# Minibinder variants against a YgjP-like metallopeptidase domain

The target is a YgjP-like metallopeptidase domain-containing protein from an unclassified Streptomyces.

Target sequence: GGRAIAEWYAACGSRWLTVRMPSYAGMIGVSSKALVVRDLGPRWGACAPDGTITVHWAVLQLPAALVDLVLVHELCHLRAPGHGAAFRGLVRRTLPDADERERRFAEEEPELWRGAVR

Starting binder: NEEEEEELEQFFAFAMRFARNILGPEAAPEVKKIYKKAKSPEEFIEKLTELFDEAIDKYAKRKGSGDDDDDDASARR

Backbone model:
Amino acid sequence: GGRAIAEWYAACGSRWLTVRMPSYAGMIGVSSKALVVRDLGPRWGACAPDGTITVHWAVLQLPAALVDLVLVHELCHLRAPGHGAAFRGLVRRTLPDADERERRFAEEEPELWRGAVR
Amino acid sequence: NEEEEEELEQFFAFAMRFARNILGPEAAPEVKKIYKKAKSPEEFIEKLTELFDEAIDKYAKRKGSGDDDDDDASARR
Repeated sequence: GGRAIAEWYAACGSRWLTVRMPSYAGMIGVSSKALVVRDLGPRWGACAPDGTITVHWAVLQLPAALVDLVLVHELCHLRAPGHGAAFRGLVRRTLPDADERERRFAEEEPELWRGAVR
Repeated sequence: NEEEEEELEQFFAFAMRFARNILGPEAAPEVKKIYKKAKSPEEFIEKLTELFDEAIDKYAKRKGSGDDDDDDASARR
């Protein structure tokens, strides 16, 4: 059922993100412990205290540039906790057009389908 | 049955989004062809996985070479 869709996205998305993550991690100057793609409830991404980066499978419905935004946000938490000036500066340094991507994300987020995955 | 049909339609919509947004415009027609030919959700998922695995492997090889010109017409084939 819907579990199969989520599992498929988790598998394929994990592979794709694993290919993309090293470049961003290098730019930020961090190293994650692991990358997980799964159902994350109301959140799109998370950075656990042990260094595990999690991305909600439904994020992969977005254009690559917006998926990258989520990935970069979580990677930046490995170095700059919270959402203050240090964090925002790190995100902008990594993605110079971050403000534009955030605006686009806000526009697309309400339309993302994730409610029928059970 | 209706529940399987609904889930397959949702899976198709998700696959089309992934193809257009991540893999590039040429992947979307291939997803449609697989959907039309699939006799079951399992067959659809299997064929789709093969398509996307190949596309991701191709992307990984380009990324490893240091050339990242992937927003040009080359993404179309």

All structures and outcomes here are computed predictions, and none comes from a laboratory measurement.

1. The Phe11Glu/Phe52Gln/Ile56Val/Ala60Gly variant is predicted to associate far less readily than the starting design. Before the swaps, both phenylalanines lie against target Trp8, binder Ile56 meets target Arg15 and Trp16, and binder Ala60 meets target Val19. Afterwards the binder cannot be placed reliably. Polar side chains probably suit the tryptophan poorly, but the four swaps cannot be judged separately.

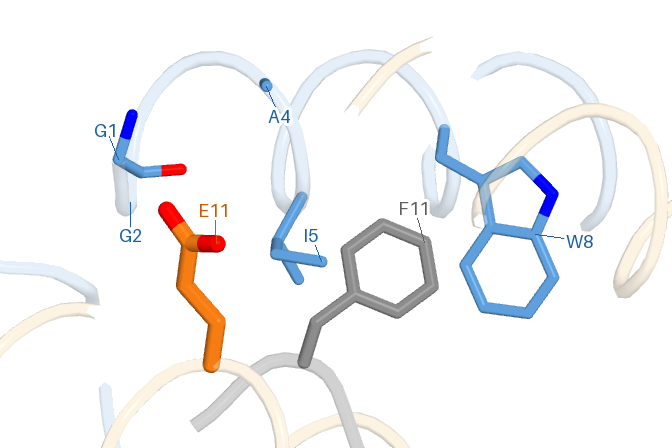
Phe11Glu near target Ala4, Ile5 and Trp8, with the old side chain gray, the new one orange and target residues blue. Each close-up shows one of several predicted models, with close polar atoms joined by dashes; a bond that most other predictions lack is treated as absent in the text.

2. Versus the best design so far, still the starting one, Phe11Val is predicted to bind worse. Phenylalanine touches target Ile5 and Trp8, while valine reaches only Ile5. In this setting, the shorter side chain seems to leave some hydrophobic surface uncovered.

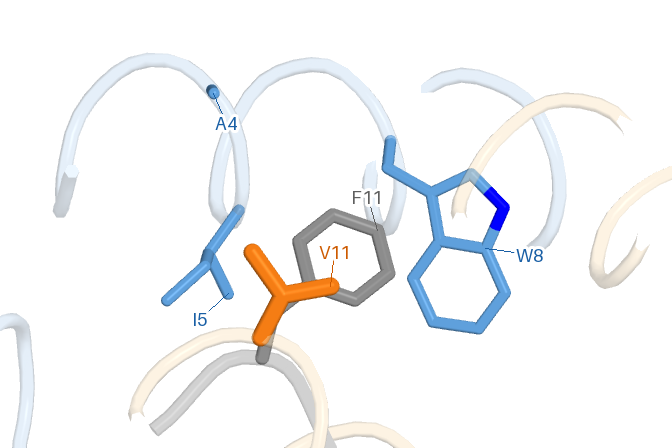
Phe11Val beside target Ala4, Ile5 and Trp8.

3. The Arg17His/Phe52Met pair compromises predicted affinity for the target. Binder Arg17 hydrogen-bonds to target Gln61, whereas histidine only grazes that residue and Tyr9. Methionine keeps the contact with target Trp8 and adds Cys12. The missing hydrogen bond is a plausible cause, although losing the aromatic ring at binder position 52 may also matter.

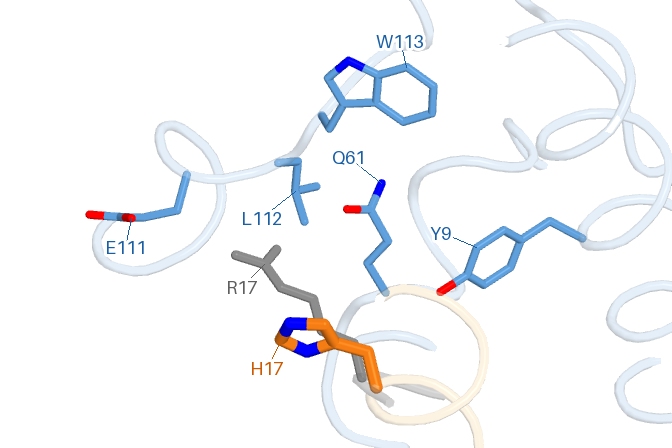
Arg17His with target Tyr9, Gln61 and Trp113.

4. When introduced into this binder, Phe14Leu/Ser74Arg improves predicted binding, and both swaps are carried forward. Leucine gives up target Trp57 but retains Ile5, Tyr9, Gln61 and Trp113. Nearby, binder Phe18 gains contacts with target Cys12 and Gly13, and its backbone forms a hydrogen bond to target Tyr9. Binder position 74 has no lasting contact before or after, so the likelier explanation is that the smaller leucine lets the first helix settle against the target.

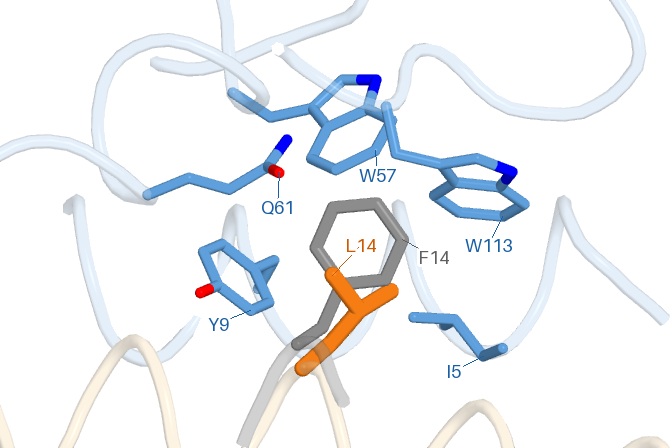
Phe14Leu among target Ile5, Tyr9, Trp57, Gln61 and Trp113.

5. The Ile56Thr variant is expected to associate far less readily than the best design so far. Isoleucine, on the binder's third helix, rests against target Arg15 and Trp16, and threonine keeps only Arg15. Binder Phe18 also loses its recently gained contacts. A smaller, more polar side chain appears unable to cover the tryptophan.

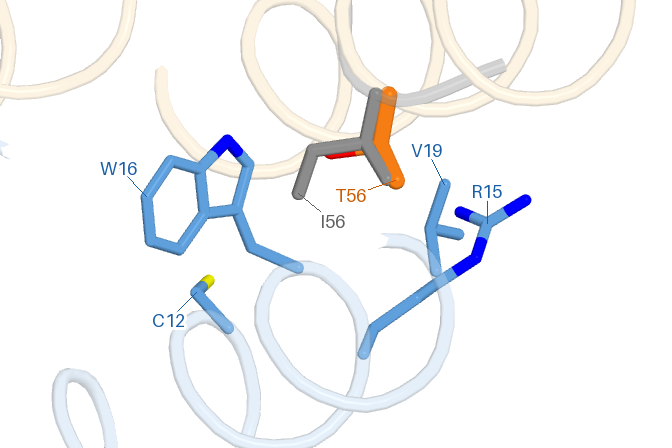
Ile56Thr facing target Cys12, Arg15, Trp16 and Val19.

6. Versus the best design so far, Leu48Tyr/Ala60Asn is predicted to bind far worse. Binder Leu48 sits against target Trp8, and binder Ala60 against target Val19, but the variant yields no dependable bound arrangement. Both replacements are larger and more polar, so either might disrupt a close hydrophobic fit.

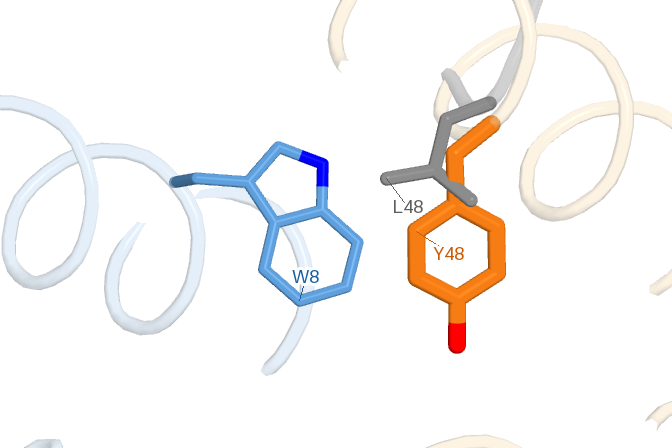
Leu48Tyr next to target Trp8.

7. The Ile22Val/Ile56Glu pair severely compromises modelled affinity. Valine keeps target Trp16 but loses Ala64. Glutamate forms a salt bridge with target Arg15 but, like threonine before it, loses Trp16, and the binder shifts. The charge pair seems a poor substitute for hydrophobic packing, though the valine may share responsibility.

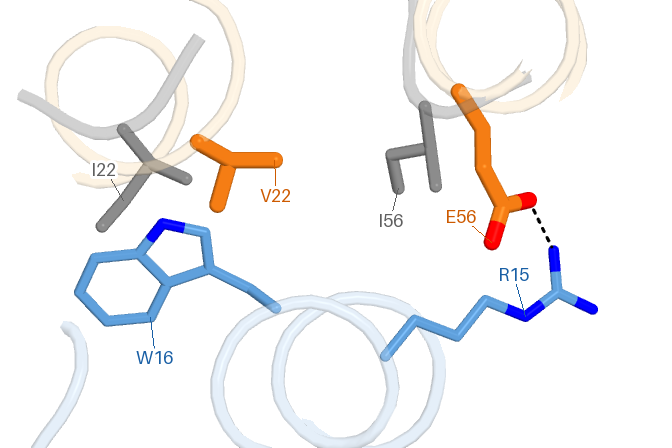
Ile22Val/Ile56Glu by target Arg15 and Trp16, with the old binder superimposed on the new pose.

8. When introduced into this binder, Leu14Ala/Arg17Gln/Phe18Leu/Ala60Val greatly impairs predicted binding. Of the partners of binder Leu14, alanine retains only target Tyr9. Glutamine touches target Gln61 without a hydrogen bond, and binder Leu18 trades target Cys12, Gly13 and Leu60 for Trp8 and Trp16. Valine still meets target Val19. The binder moves, and its Asn21 loses hydrogen bonds to the target backbone at Gln61 and Ala64. Reduced bulk along the first helix may be the cause, but no swap is isolated.

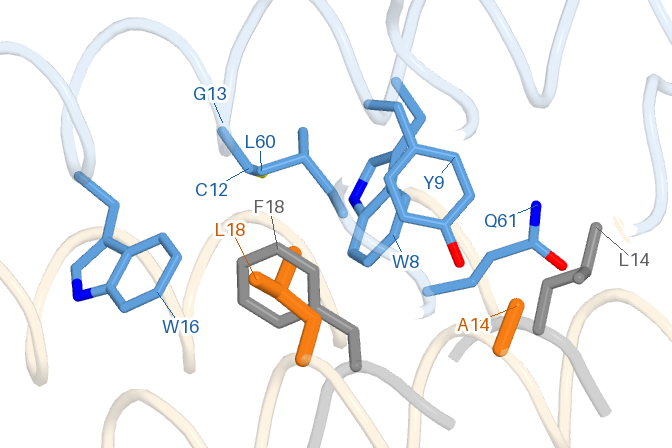
Leu14Ala/Phe18Leu amid target Trp8, Tyr9, Trp16, Leu60 and Gln61.

9. The Phe18Tyr/Phe52Val variant is computed to associate far less readily than the best design so far. Tyrosine leaves target Cys12 and Gly13 and picks up Trp8 as the binder repositions, while valine keeps the same partners, target Trp8 and Cys12. The added hydroxyl may not fit so close to the target helix, although shrinking binder position 52 could also contribute.

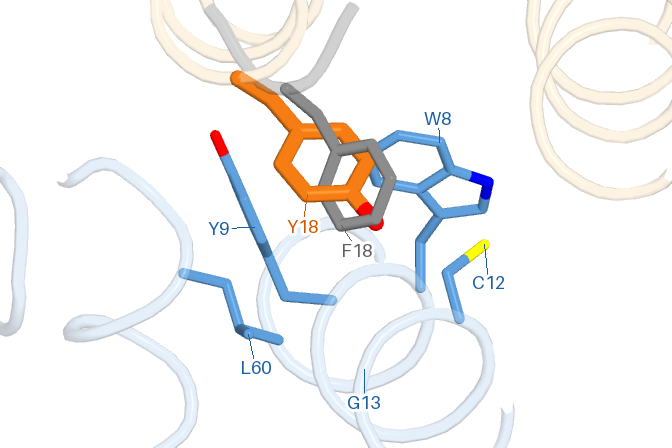
Phe18Tyr with target Trp8, Tyr9, Cys12, Gly13 and Leu60.

10. Versus the best design so far, Gln10Leu/Arg17Lys/Ile45Lys/Asp71Glu is predicted to bind better, and all four swaps are kept. Leucine meets the same target residues as glutamine, Ile5 and Trp113, and probably matches their nonpolar character better. Binder Lys17 preserves the hydrogen bond to target Gln61. Binder Lys45 lies against target Trp8, which isoleucine only brushes, while binder position 71 stays out of steady contact. No single swap can take the credit.

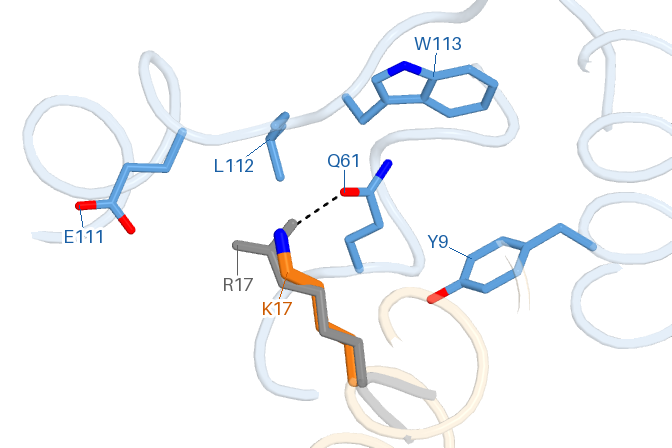
Arg17Lys near target Tyr9, Gln61, Glu111 and Trp113.

11. The Asp70Ala swap leaves predicted affinity about the same and is not kept. Neither side chain at this position in the binder's fourth helix engages the target consistently, which fits the lack of effect.

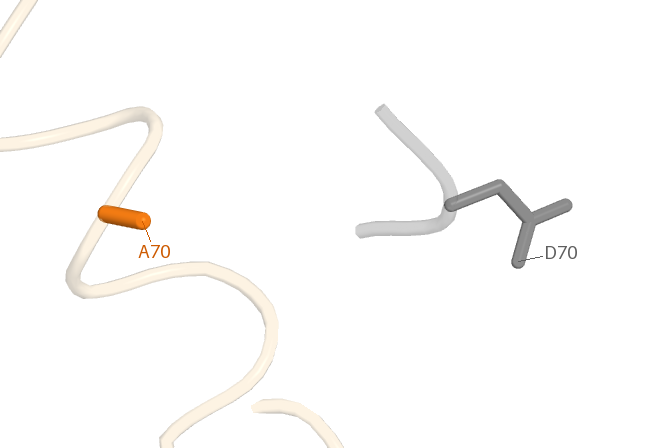
Asp70Ala, with the old binder superimposed on the new pose and no target residue near enough to show.

12. When introduced into this binder, Leu10Ile/Phe18Trp strongly impairs modelled binding. Isoleucine retains target Ile5 and Trp113, and tryptophan keeps all of phenylalanine's partners while adding target Trp8. However, the binder is displaced, and its Lys17 and Asn21 lose their hydrogen bonds to target Gln61, with Asn21 bonding to neighbouring backbone instead. The larger ring may push the helix out of register.

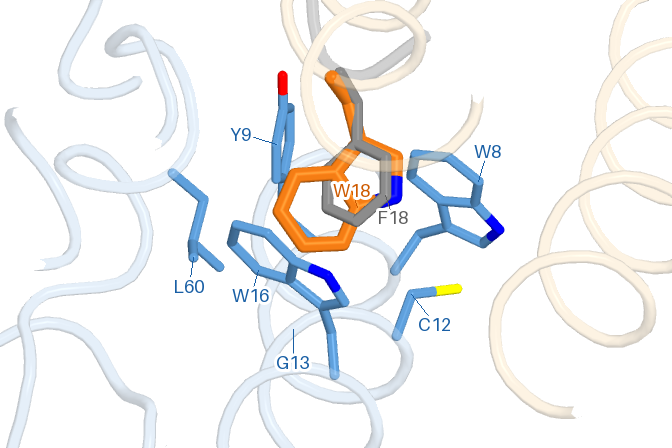
Phe18Trp among target Trp8, Tyr9, Cys12, Gly13 and Leu60.

13. The Phe11Val variant is predicted to associate far more readily than the best design so far, and the swap is carried forward. Unlike in variant 2, valine keeps both target Ile5 and Trp8. The backbone of binder Lys45 gains a hydrogen bond to target Trp8, while binder Leu14 loses its bond to target Tyr9 and binder Phe18 leaves target Leu60. The swaps accepted since variant 2 may let the smaller side chain bring both helices closer around the tryptophan. A swap's effect can evidently reverse when its surroundings change.

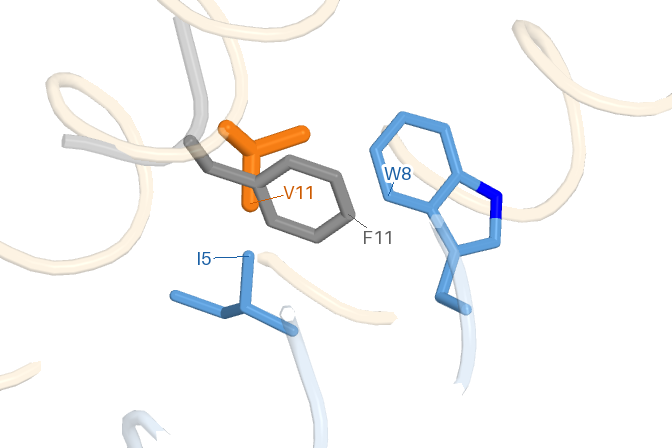
Phe11Val beside target Ile5 and Trp8.

14. Versus the best design so far, Glu3Arg/Glu7Gln/Phe18Glu/Lys63Gly is expected to bind far worse. Beforehand, binder Phe18 covers target Tyr9, Cys12 and Gly13, binder Glu7 touches target Ile5, and binder Lys63 reaches target Val19 and Ser23. Binder Glu3 has no regular partner. The variant gives no trustworthy complex. Placing a charge in the phenylalanine's largely nonpolar site is a likely cause, but it is not tested alone.

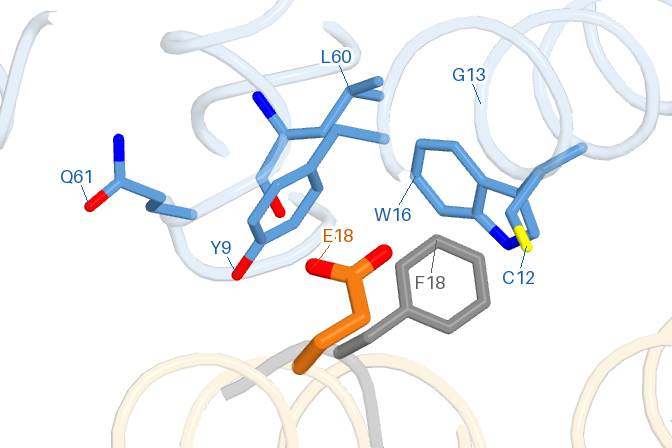
Phe18Glu with target Tyr9, Cys12, Gly13, Trp16 and Leu60.

15. The Lys45Val swap sharply reduces predicted affinity. Valine still touches target Trp8, but the backbone hydrogen bond to it disappears. As the binder shifts, its Glu7 and Leu10 leave target Ile5 and its Val11 leaves target Trp8. Since the lost bond comes from the backbone, lysine probably acts indirectly, its flexible chain allowing a fit that the short, branched valine does not.

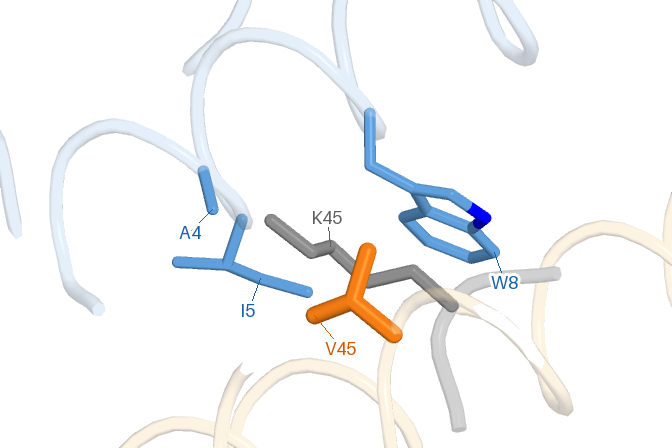
Lys45Val near target Ala4, Ile5 and Trp8.

16. When introduced into this binder, Glu3Asp/Glu6Asp/Ala15Gln/Lys45Val greatly impairs computed binding. Neither aspartate holds a target contact, and glutamine presses against target Trp8, which alanine only skims. The binder moves and loses the same hydrogen bond and packing as in variant 15, so Lys45Val may be enough to explain the result.

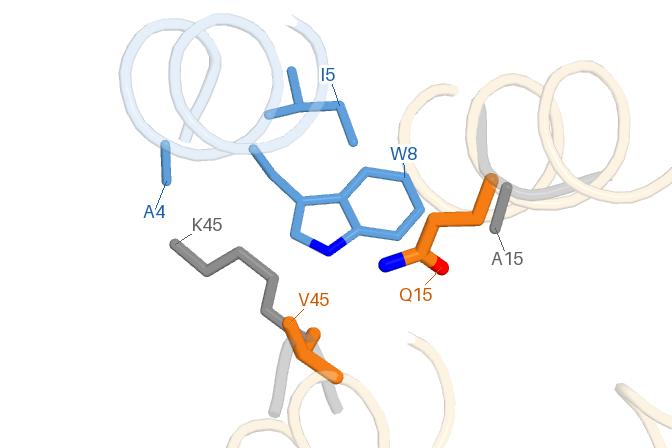
Ala15Gln/Lys45Val around target Ala4, Ile5 and Trp8.

17. The Phe18Ala/Lys45Trp variant is predicted to associate far less readily than the best design so far. Alanine no longer reaches target Cys12 or Gly13. Tryptophan spreads over target Ala4, Ile5 and Trp8 but lacks the backbone hydrogen bond, and the displaced binder also loses the bond from its Lys17 to target Gln61. Either the removed ring or the added one could be responsible.

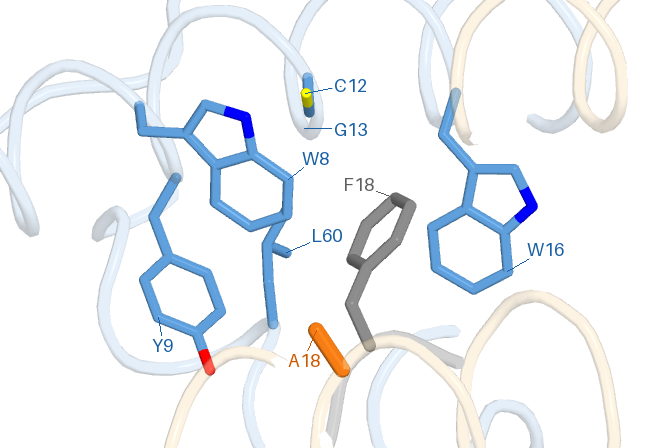
Phe18Ala facing target Trp8, Tyr9, Cys12 and Gly13.

The best design overall is variant 13, which carries Gln10Leu/Phe11Val/Phe14Leu/Arg17Lys/Ile45Lys/Asp71Glu/Ser74Arg. It is predicted to bind far better than the starting design, and its interface is modelled with confidence.

Final binder: NEEEEEELELVFALAMKFARNILGPEAAPEVKKIYKKAKSPEEFKEKLTELFDEAIDKYAKRKGSGDDDDEDARARR

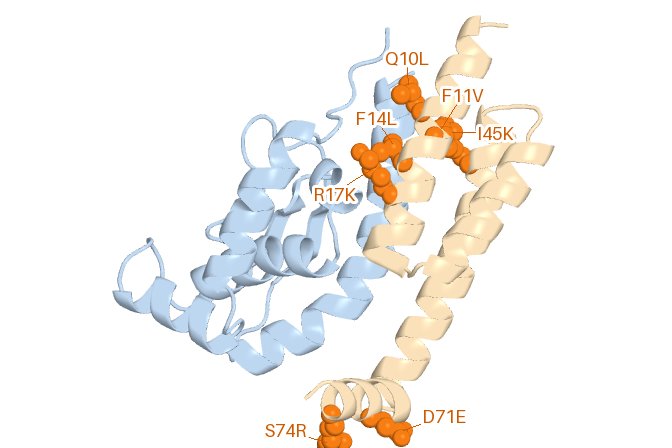
The whole final complex, with the target pale blue, the binder pale orange and side chains that differ from the start as orange spheres.

The predictions favor a binder that lays two helices across the target's hydrophobic surface around Ile5, Trp8, Tyr9 and Trp16. On the binder's first helix, they favor medium-sized nonpolar side chains, with leucine at 10 and 14, and valine at 11 only alongside the other accepted swaps. Position 17 suits a long hydrogen-bond donor that reaches target Gln61, and binder Asn21 bonds to the target backbone. Position 18 is best left as phenylalanine against target Tyr9, Cys12 and Gly13. Every variant replacing it fares far worse, although each also carries other swaps.

On the binder's third helix, the predictions favor lysine at 45 beside target Trp8 and isoleucine at 56 against target Trp16. Binder Leu48, Phe52 and Ala60 also appear worth keeping, on the weaker evidence of combined swaps. Binder Asp53 and Asp57 form salt bridges with target Arg15, though neither is varied. The predictions argue against polar or charged replacements in the hydrophobic centre, a change of size at position 18, and valine at 45. New contacts are no sign of improvement when they come with a shifted binder and the loss of existing hydrogen bonds.